# Designing a minibinder against COMM domain-containing protein 9

The target is COMM domain-containing protein 9 from Panpulmonata, and the sequence used here may represent a single domain of it.

Target sequence: MKFNYSTLEILVKLSSKQQMLDLCDQAFLYRKRSPAHLPDSLVQSLSQTLLISLNDSRSCISTLSNLLKTAVFQGSTDPQVIVSLFPNGFHKNLRDLLTKIIIENMAKWKASAIANQGKFYF

The binding site is mostly helical and draws on two stretches of the target, Glu9 to Leu21 and His91 to Glu104. It includes hydrophobic side chains such as Val12, Met20, Leu94, Leu97 and Ile101, charged ones such as Glu9, Lys17 and Lys100, and a loop from Leu14 to Ser16.

The starting design is a minibinder of 73 residues: NDGMTPEEVVEEAMARALKPFEAENPKGISPKKQREIAKLRAELLKAVRDKGMSLKKAKILAWAGIQLIAFDN

Computed backbone of the complex, before any changes:
């Protein structure tokens, strides 16, 4: 509810699976940062790659970060649990894509979160 | 959809999604994935024809659907 999930629609401008996976890894890494404190290089790179405003880039990364943070905190790999994080009526295929990415990366992201407990995010 | 037929809407949405996917698979796309692409195309055509799905929504669903297929082994 606090995040506008429609900002995730700009992900369709990515040209490859690897670009999507790399963005998700970065969004997870910086999941505890406010939008204003996201690394400028990440925000600018996405803005340039997708030809979108810096504000839309920050909004997309922040929404993605919140989704990934919430999913990993819950820790479930049951697709129905992850699907329930999305608003009703959200684009089915984009929801299912993000759900698959979360499931496939759950173990890696959990391990990263445990290894980084107490570290500062700069 | 600015005078586009449902078939034109789907083909524009699919073409945009497929171009980078085909570039990443220069040896061709497997028969299984080709069938999945055909199924996605048919599902989008039905949605455009029956529910008046916009080109914008079709592009989102086509792109995401192709990425789902790309994740399959």

Its third helix makes most of the contacts, while its first helix meets the target's loop. Each candidate is compared with the parent, meaning the best design up to that point. All structures and effects on binding are computed, so they are plausible estimates rather than measurements.

## 1. Tryptophan 63 to phenylalanine

Changing tryptophan 63 to phenylalanine, in the binder's third helix, decreases predicted affinity. Trp63 lies against the target's Leu11, Val12, Leu14 and Leu97 and hydrogen bonds to the backbone at Val12 and Leu14. Phe63 keeps contact with Val12 and Leu14 and reaches Met20, but loses Leu11 and Leu97. Its smaller ring also has no hydrogen bond donor, so the loss probably reflects both poorer filling and the missing indole NH. The parent keeps Trp63.

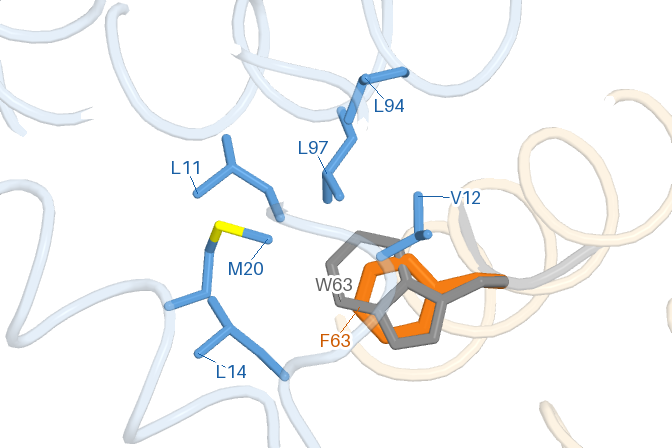
Tryptophan 63 to phenylalanine, with the old side chain in gray, the new one in orange and target residues, including Leu11, Val12, Leu14 and Leu97, in blue. Each close-up shows one of several predicted models, with close polar atoms joined by dashes; the discussion ignores those that don't recur across predictions.

## 2. Lysine 56 to glutamate

Substituting lysine 56 to glutamate is predicted to weaken binding. Lys56, on the third helix, forms a salt bridge with the target's Glu9, whereas Glu56 has no lasting contact with the target. Replacing an attractive charge pair with like charges is the likely cost, and lysine stays.

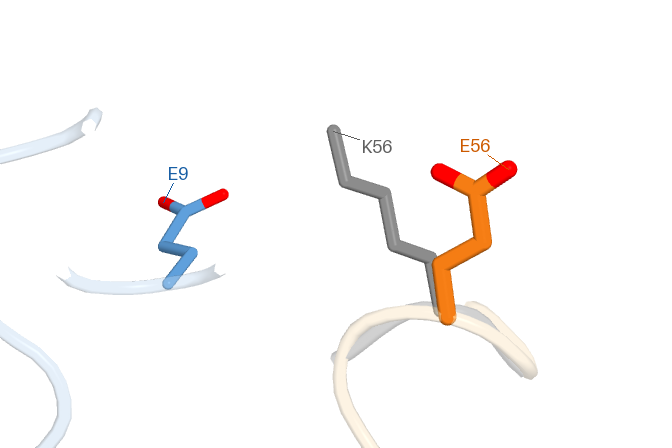
Lysine 56 to glutamate, shown with the target's Glu9.

## 3. Lysine 57 to tyrosine

The candidate with lysine 57 to tyrosine underperforms in silico. Lys57, also on the third helix, only grazes the target's His91. Tyr57 rests against that histidine, and the binder's Ile60 gains contact with the target's Leu94. These added contacts do not explain the decline, and the substitution is dropped.

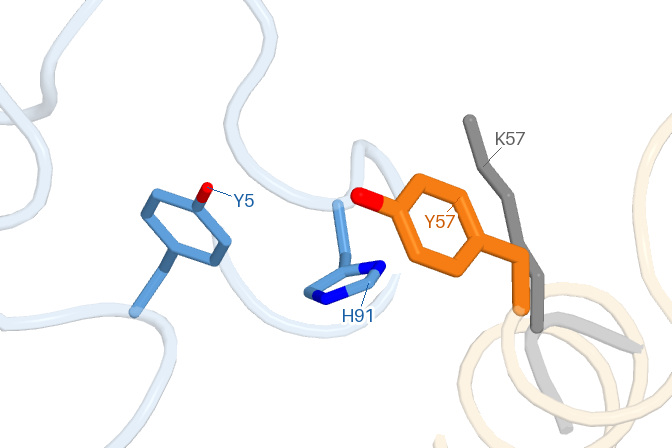
Lysine 57 to tyrosine, shown with the target's Tyr5 and His91.

## 4. Proline 31 to alanine

With proline 31 to alanine, predicted binding is essentially unchanged. The position is in the binder's second helix, and neither residue makes a persistent contact with the target, which probably explains the indifference. The parent retains proline.

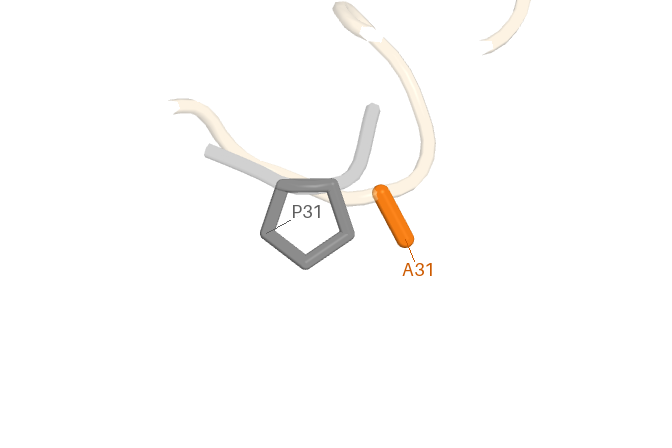
Proline 31 to alanine, with no target residue near enough to be drawn.

## 5. Lysine 57 to arginine

Changing lysine 57 to arginine leaves predicted affinity about where it was. Where lysine merely brushes the target's His91, arginine lies against it and forms a hydrogen bond. The binder's Ile60 again reaches the target's Leu94. A hydrogen bond at the edge of an interface may gain little over bonding to water, which could explain the flat result. Lys57 remains.

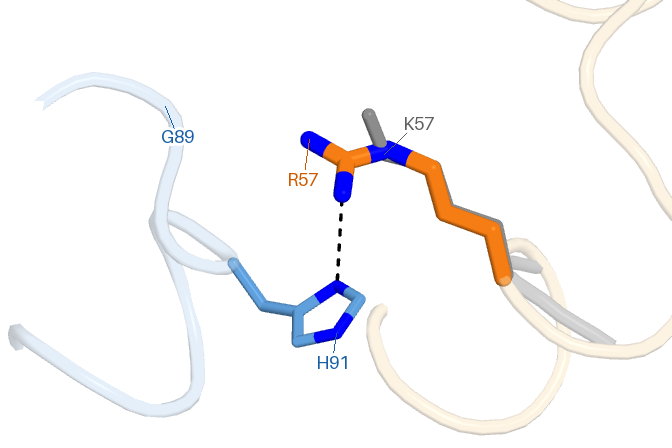
Lysine 57 to arginine, shown with the target's Gly89 and His91.

## 6. Glutamine 67 to leucine and alanine 70 to serine

Together, glutamine 67 to leucine and alanine 70 to serine increase predicted affinity. Both are in the third helix. Gln67 contacts the target's Leu97, and Leu67 keeps that contact while adding Met20, a sensible match of a nonpolar side chain to nonpolar neighbors. Ala70 hardly reaches the target's Lys17, whereas Ser70 hydrogen bonds to it through the binder's backbone. The binder's Ile60 also picks up the target's Leu94. Neither substitution can take sole credit, and both go into the new parent.

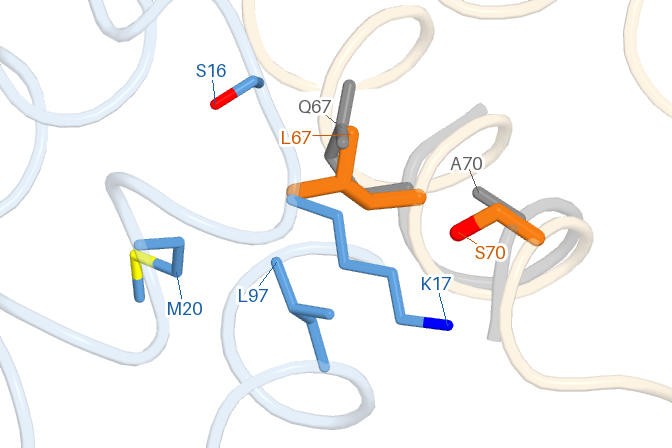
Glutamine 67 to leucine and alanine 70 to serine, shown with the target's Ser16, Lys17, Met20 and Leu97.

## 7. Lysine 57 to tyrosine and serine 70 to lysine

Combining lysine 57 to tyrosine with serine 70 to lysine is predicted to weaken binding greatly. In the parent, Lys57 rests against the target's His91 and the backbone of Ser70 bonds to the target's Lys17. The candidate has no reliably placed complex, so its contacts cannot be read. Tyr57 was already unfavorable alone, and Lys70 may add crowding and charge repulsion near Lys17, but their shares cannot be separated. Neither is kept.

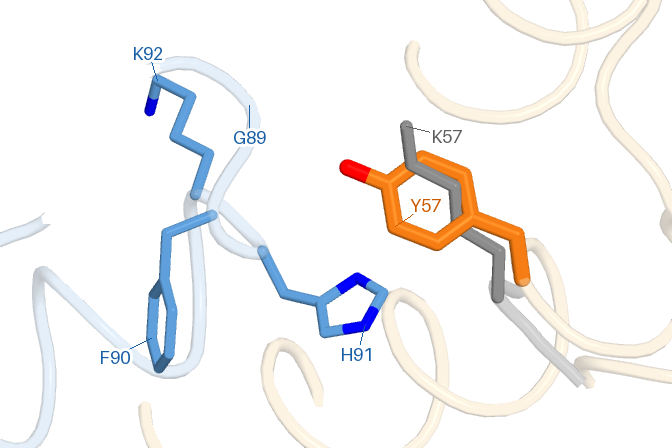
Lysine 57 to tyrosine, shown with the target's Gly89, Phe90, His91 and Lys92.

## 8. Phenylalanine 71 to valine

Predicted affinity decreases sharply with phenylalanine 71 to valine. At the end of the third helix, Phe71 spans the target's Lys17, Leu21, Leu97, Lys100 and Ile101. Val71 touches only the lysines, and the binder's Ile60 loses the target's Leu94. Valine is hydrophobic but apparently too short to reach the nonpolar surface here, so Phe71 stays.

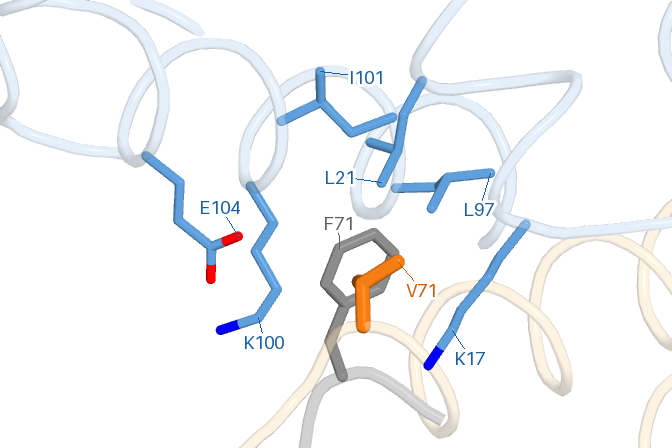
Phenylalanine 71 to valine, shown with the target's Lys17, Leu21, Leu97, Lys100, Ile101 and Glu104.

## 9. Leucine 67 to arginine

The substitution of leucine 67 to arginine is expected to hurt considerably. Leu67 sits against the target's Met20 and Leu97, while Arg67 retains only Leu97. Glutamine also lacked the Met20 contact, so the size of this loss may owe more to placing a bulky positive group beside hydrophobic residues and near the target's Lys17. Leucine is retained.

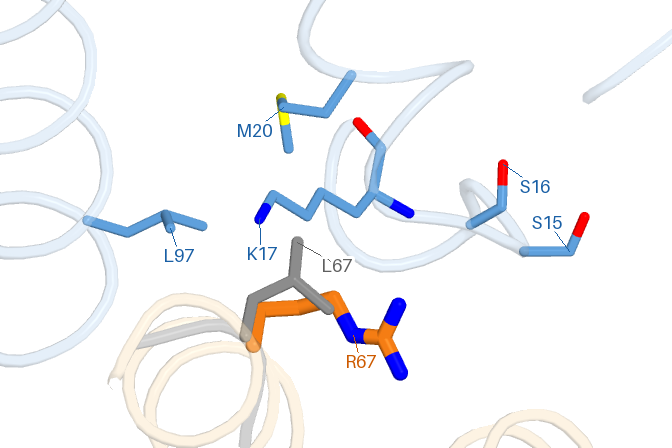
Leucine 67 to arginine, shown with the target's Ser15, Ser16, Lys17, Met20 and Leu97.

## 10. Serine 70 to valine

With serine 70 to valine, predicted binding is strongly reduced. The backbone hydrogen bond to the target's Lys17 disappears, and Val70 makes no stable contact in its place. A side chain does not form that bond directly, but branched valine is less comfortable in a helix and may disturb the local geometry. The parent keeps serine.

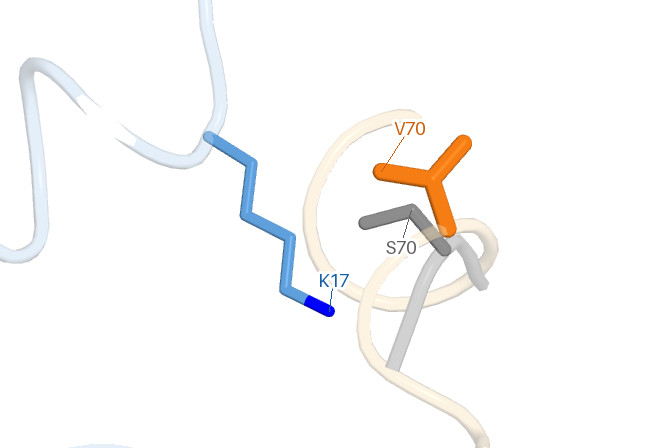
Serine 70 to valine, shown with the target's Lys17.

## 11. Leucine 61 to alanine

The candidate carrying leucine 61 to alanine outperforms the parent in silico. Leu61, in the third helix, leans on the target's His91 and Asn93, and its backbone hydrogen bonds to Asn93. Ala61 gives up the side-chain contacts and preserves the bond. Leucine may be a poor match for this polar patch, and alanine may let the helix settle more easily. This candidate becomes the parent.

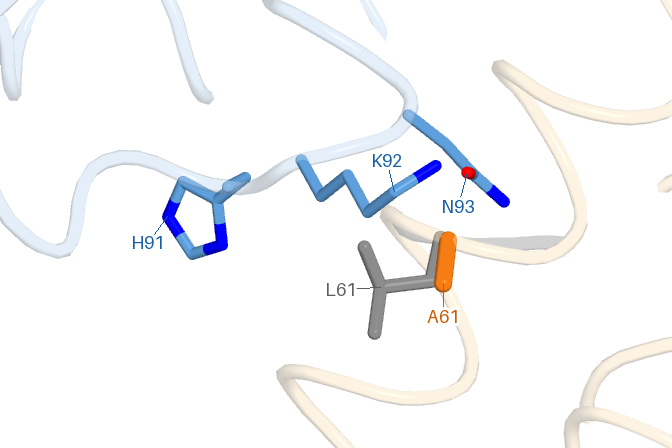
Leucine 61 to alanine, shown with the target's His91, Lys92 and Asn93.

## 12. Proline 20 to aspartate

Changing proline 20 to aspartate, in the first helix, is predicted to strengthen binding. Both residues contact the target's Ser15. The new interaction appears one turn away, where the binder's Arg16 now hydrogen bonds to the backbone of the target's Leu14. Removing proline may relax the helix, or aspartate may help orient the arginine. Asp20 is carried forward.

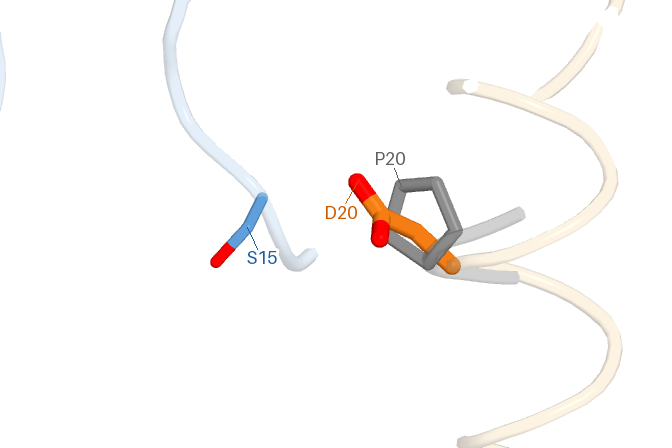
Proline 20 to aspartate, shown with the target's Ser15.

## 13. Arginine 16 to leucine

Predicted affinity decreases with arginine 16 to leucine. In the parent, this first-helix arginine hydrogen bonds to the target's backbone at Val12 and Leu14. Leucine's side chain cannot donate such bonds and finds no regular contact, and the bond from the binder's Ser70 to the target's Lys17 is lost as well. The exposed backbone seems to favor a long hydrogen bond donor, so Arg16 stays.

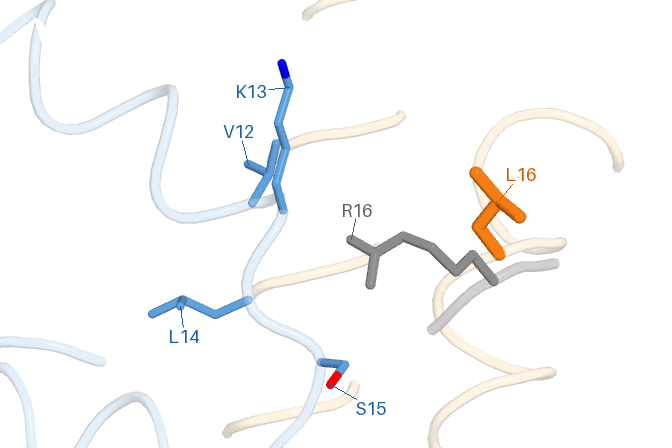
Arginine 16 to leucine, shown with the target's Val12, Lys13, Leu14 and Ser15.

## 14. Alanine 64 to valine

Substituting alanine 64 to valine greatly reduces predicted binding. Ala64, in the middle of the third helix's binding face, nestles against the target's Asn93, Leu94 and Leu97. With valine, the modelled binder has no dependable position on the target. The likely reason is that the extra methyl groups do not fit where the helices approach so closely. Alanine is kept.

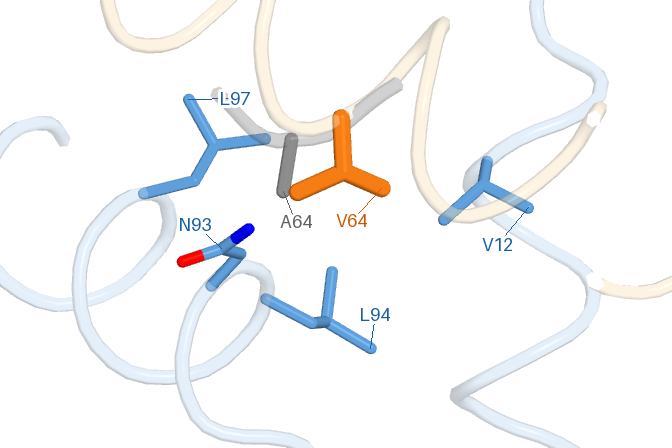
Alanine 64 to valine, shown with the target's Val12, Asn93, Leu94 and Leu97.

## 15. Glutamate 24 to glutamine and lysine 56 to glutamate

Pairing glutamate 24 to glutamine with lysine 56 to glutamate leaves predicted binding roughly unchanged. Like Glu24 in the first helix, Gln24 touches the target's Ser16, but its amide also hydrogen bonds to the target's backbone at Ser15 and Lys17. Meanwhile, Glu56 forfeits the salt bridge to the target's Glu9, and the binder's Ser70 loses its bond to Lys17. Since Glu56 was unfavorable in an earlier parent, Gln24 may be compensating, though it is never tested alone. The parent is unchanged.

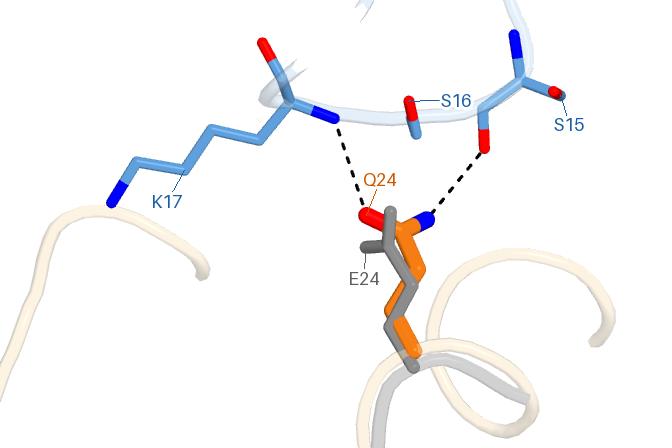
Glutamate 24 to glutamine, shown with the target's Ser15, Ser16 and Lys17.

## 16. Phenylalanine 71 to methionine

The candidate with phenylalanine 71 to methionine performs about as well as the parent in silico. Phe71 here contacts the target's Lys17, Leu21, Leu97, Lys100, Ile101 and Glu104. Met71 keeps only Lys17, Lys100 and Ile101. Unlike valine, it still reaches Ile101, which suggests that hydrophobic reach matters more than an aromatic ring. Phe71 is retained.

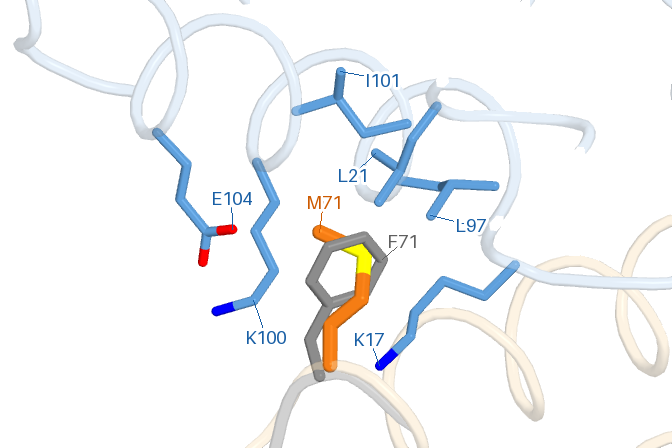
Phenylalanine 71 to methionine, shown with the target's Lys17, Leu21, Leu97, Lys100, Ile101 and Glu104.

## The final design

The best design overall is candidate 12: NDGMTPEEVVEEAMARALKDFEAENPKGISPKKQREIAKLRAELLKAVRDKGMSLKKAKIAAWAGILLISFDN

It carries proline 20 to aspartate, leucine 61 to alanine, glutamine 67 to leucine and alanine 70 to serine. Its predicted binding is much improved over the start, and its interface is modelled with confidence.

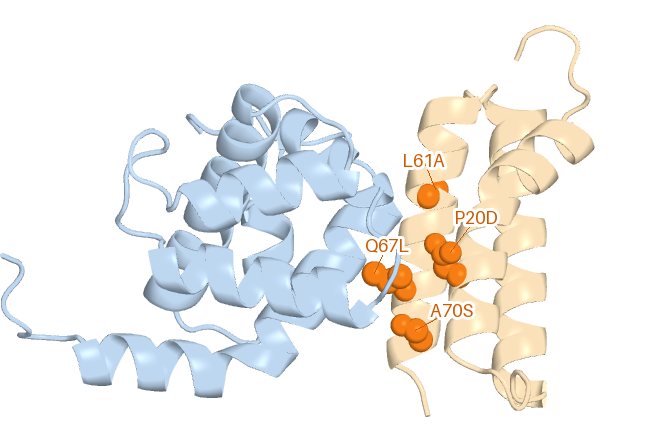
The final complex, with the target in pale blue, the binder in pale orange and side chains that differ from the start as orange spheres.

## What this target wants from a binder

The predictions favor a helix that presents hydrophobic side chains to the surface around the target's Leu97. The binder's Trp63 combines nonpolar contact with backbone hydrogen bonding, and Leu67 covers the target's Met20 and Leu97. Position 71 wants phenylalanine or methionine, long enough to reach the target's Ile101. The binder's Ile60 and Leu68 also contribute contacts but are never varied. Between the large residues, the predictions favor small ones: alanine at 61 and 64, and serine at 70.

At the edges, they favor the binder's Lys56 opposite the target's Glu9, and the binder's Arg16 against the target's backbone at Val12 and Leu14, with aspartate rather than proline at binder position 20. They argue against valine at 64, 70 or 71, arginine at 67, tyrosine at 57, and removing the hydrogen bond donors at 16 or 63. Extra contact alone is a poor guide: near the target's His91, larger side chains at 57 bring no predicted gain, while a smaller one at 61 does.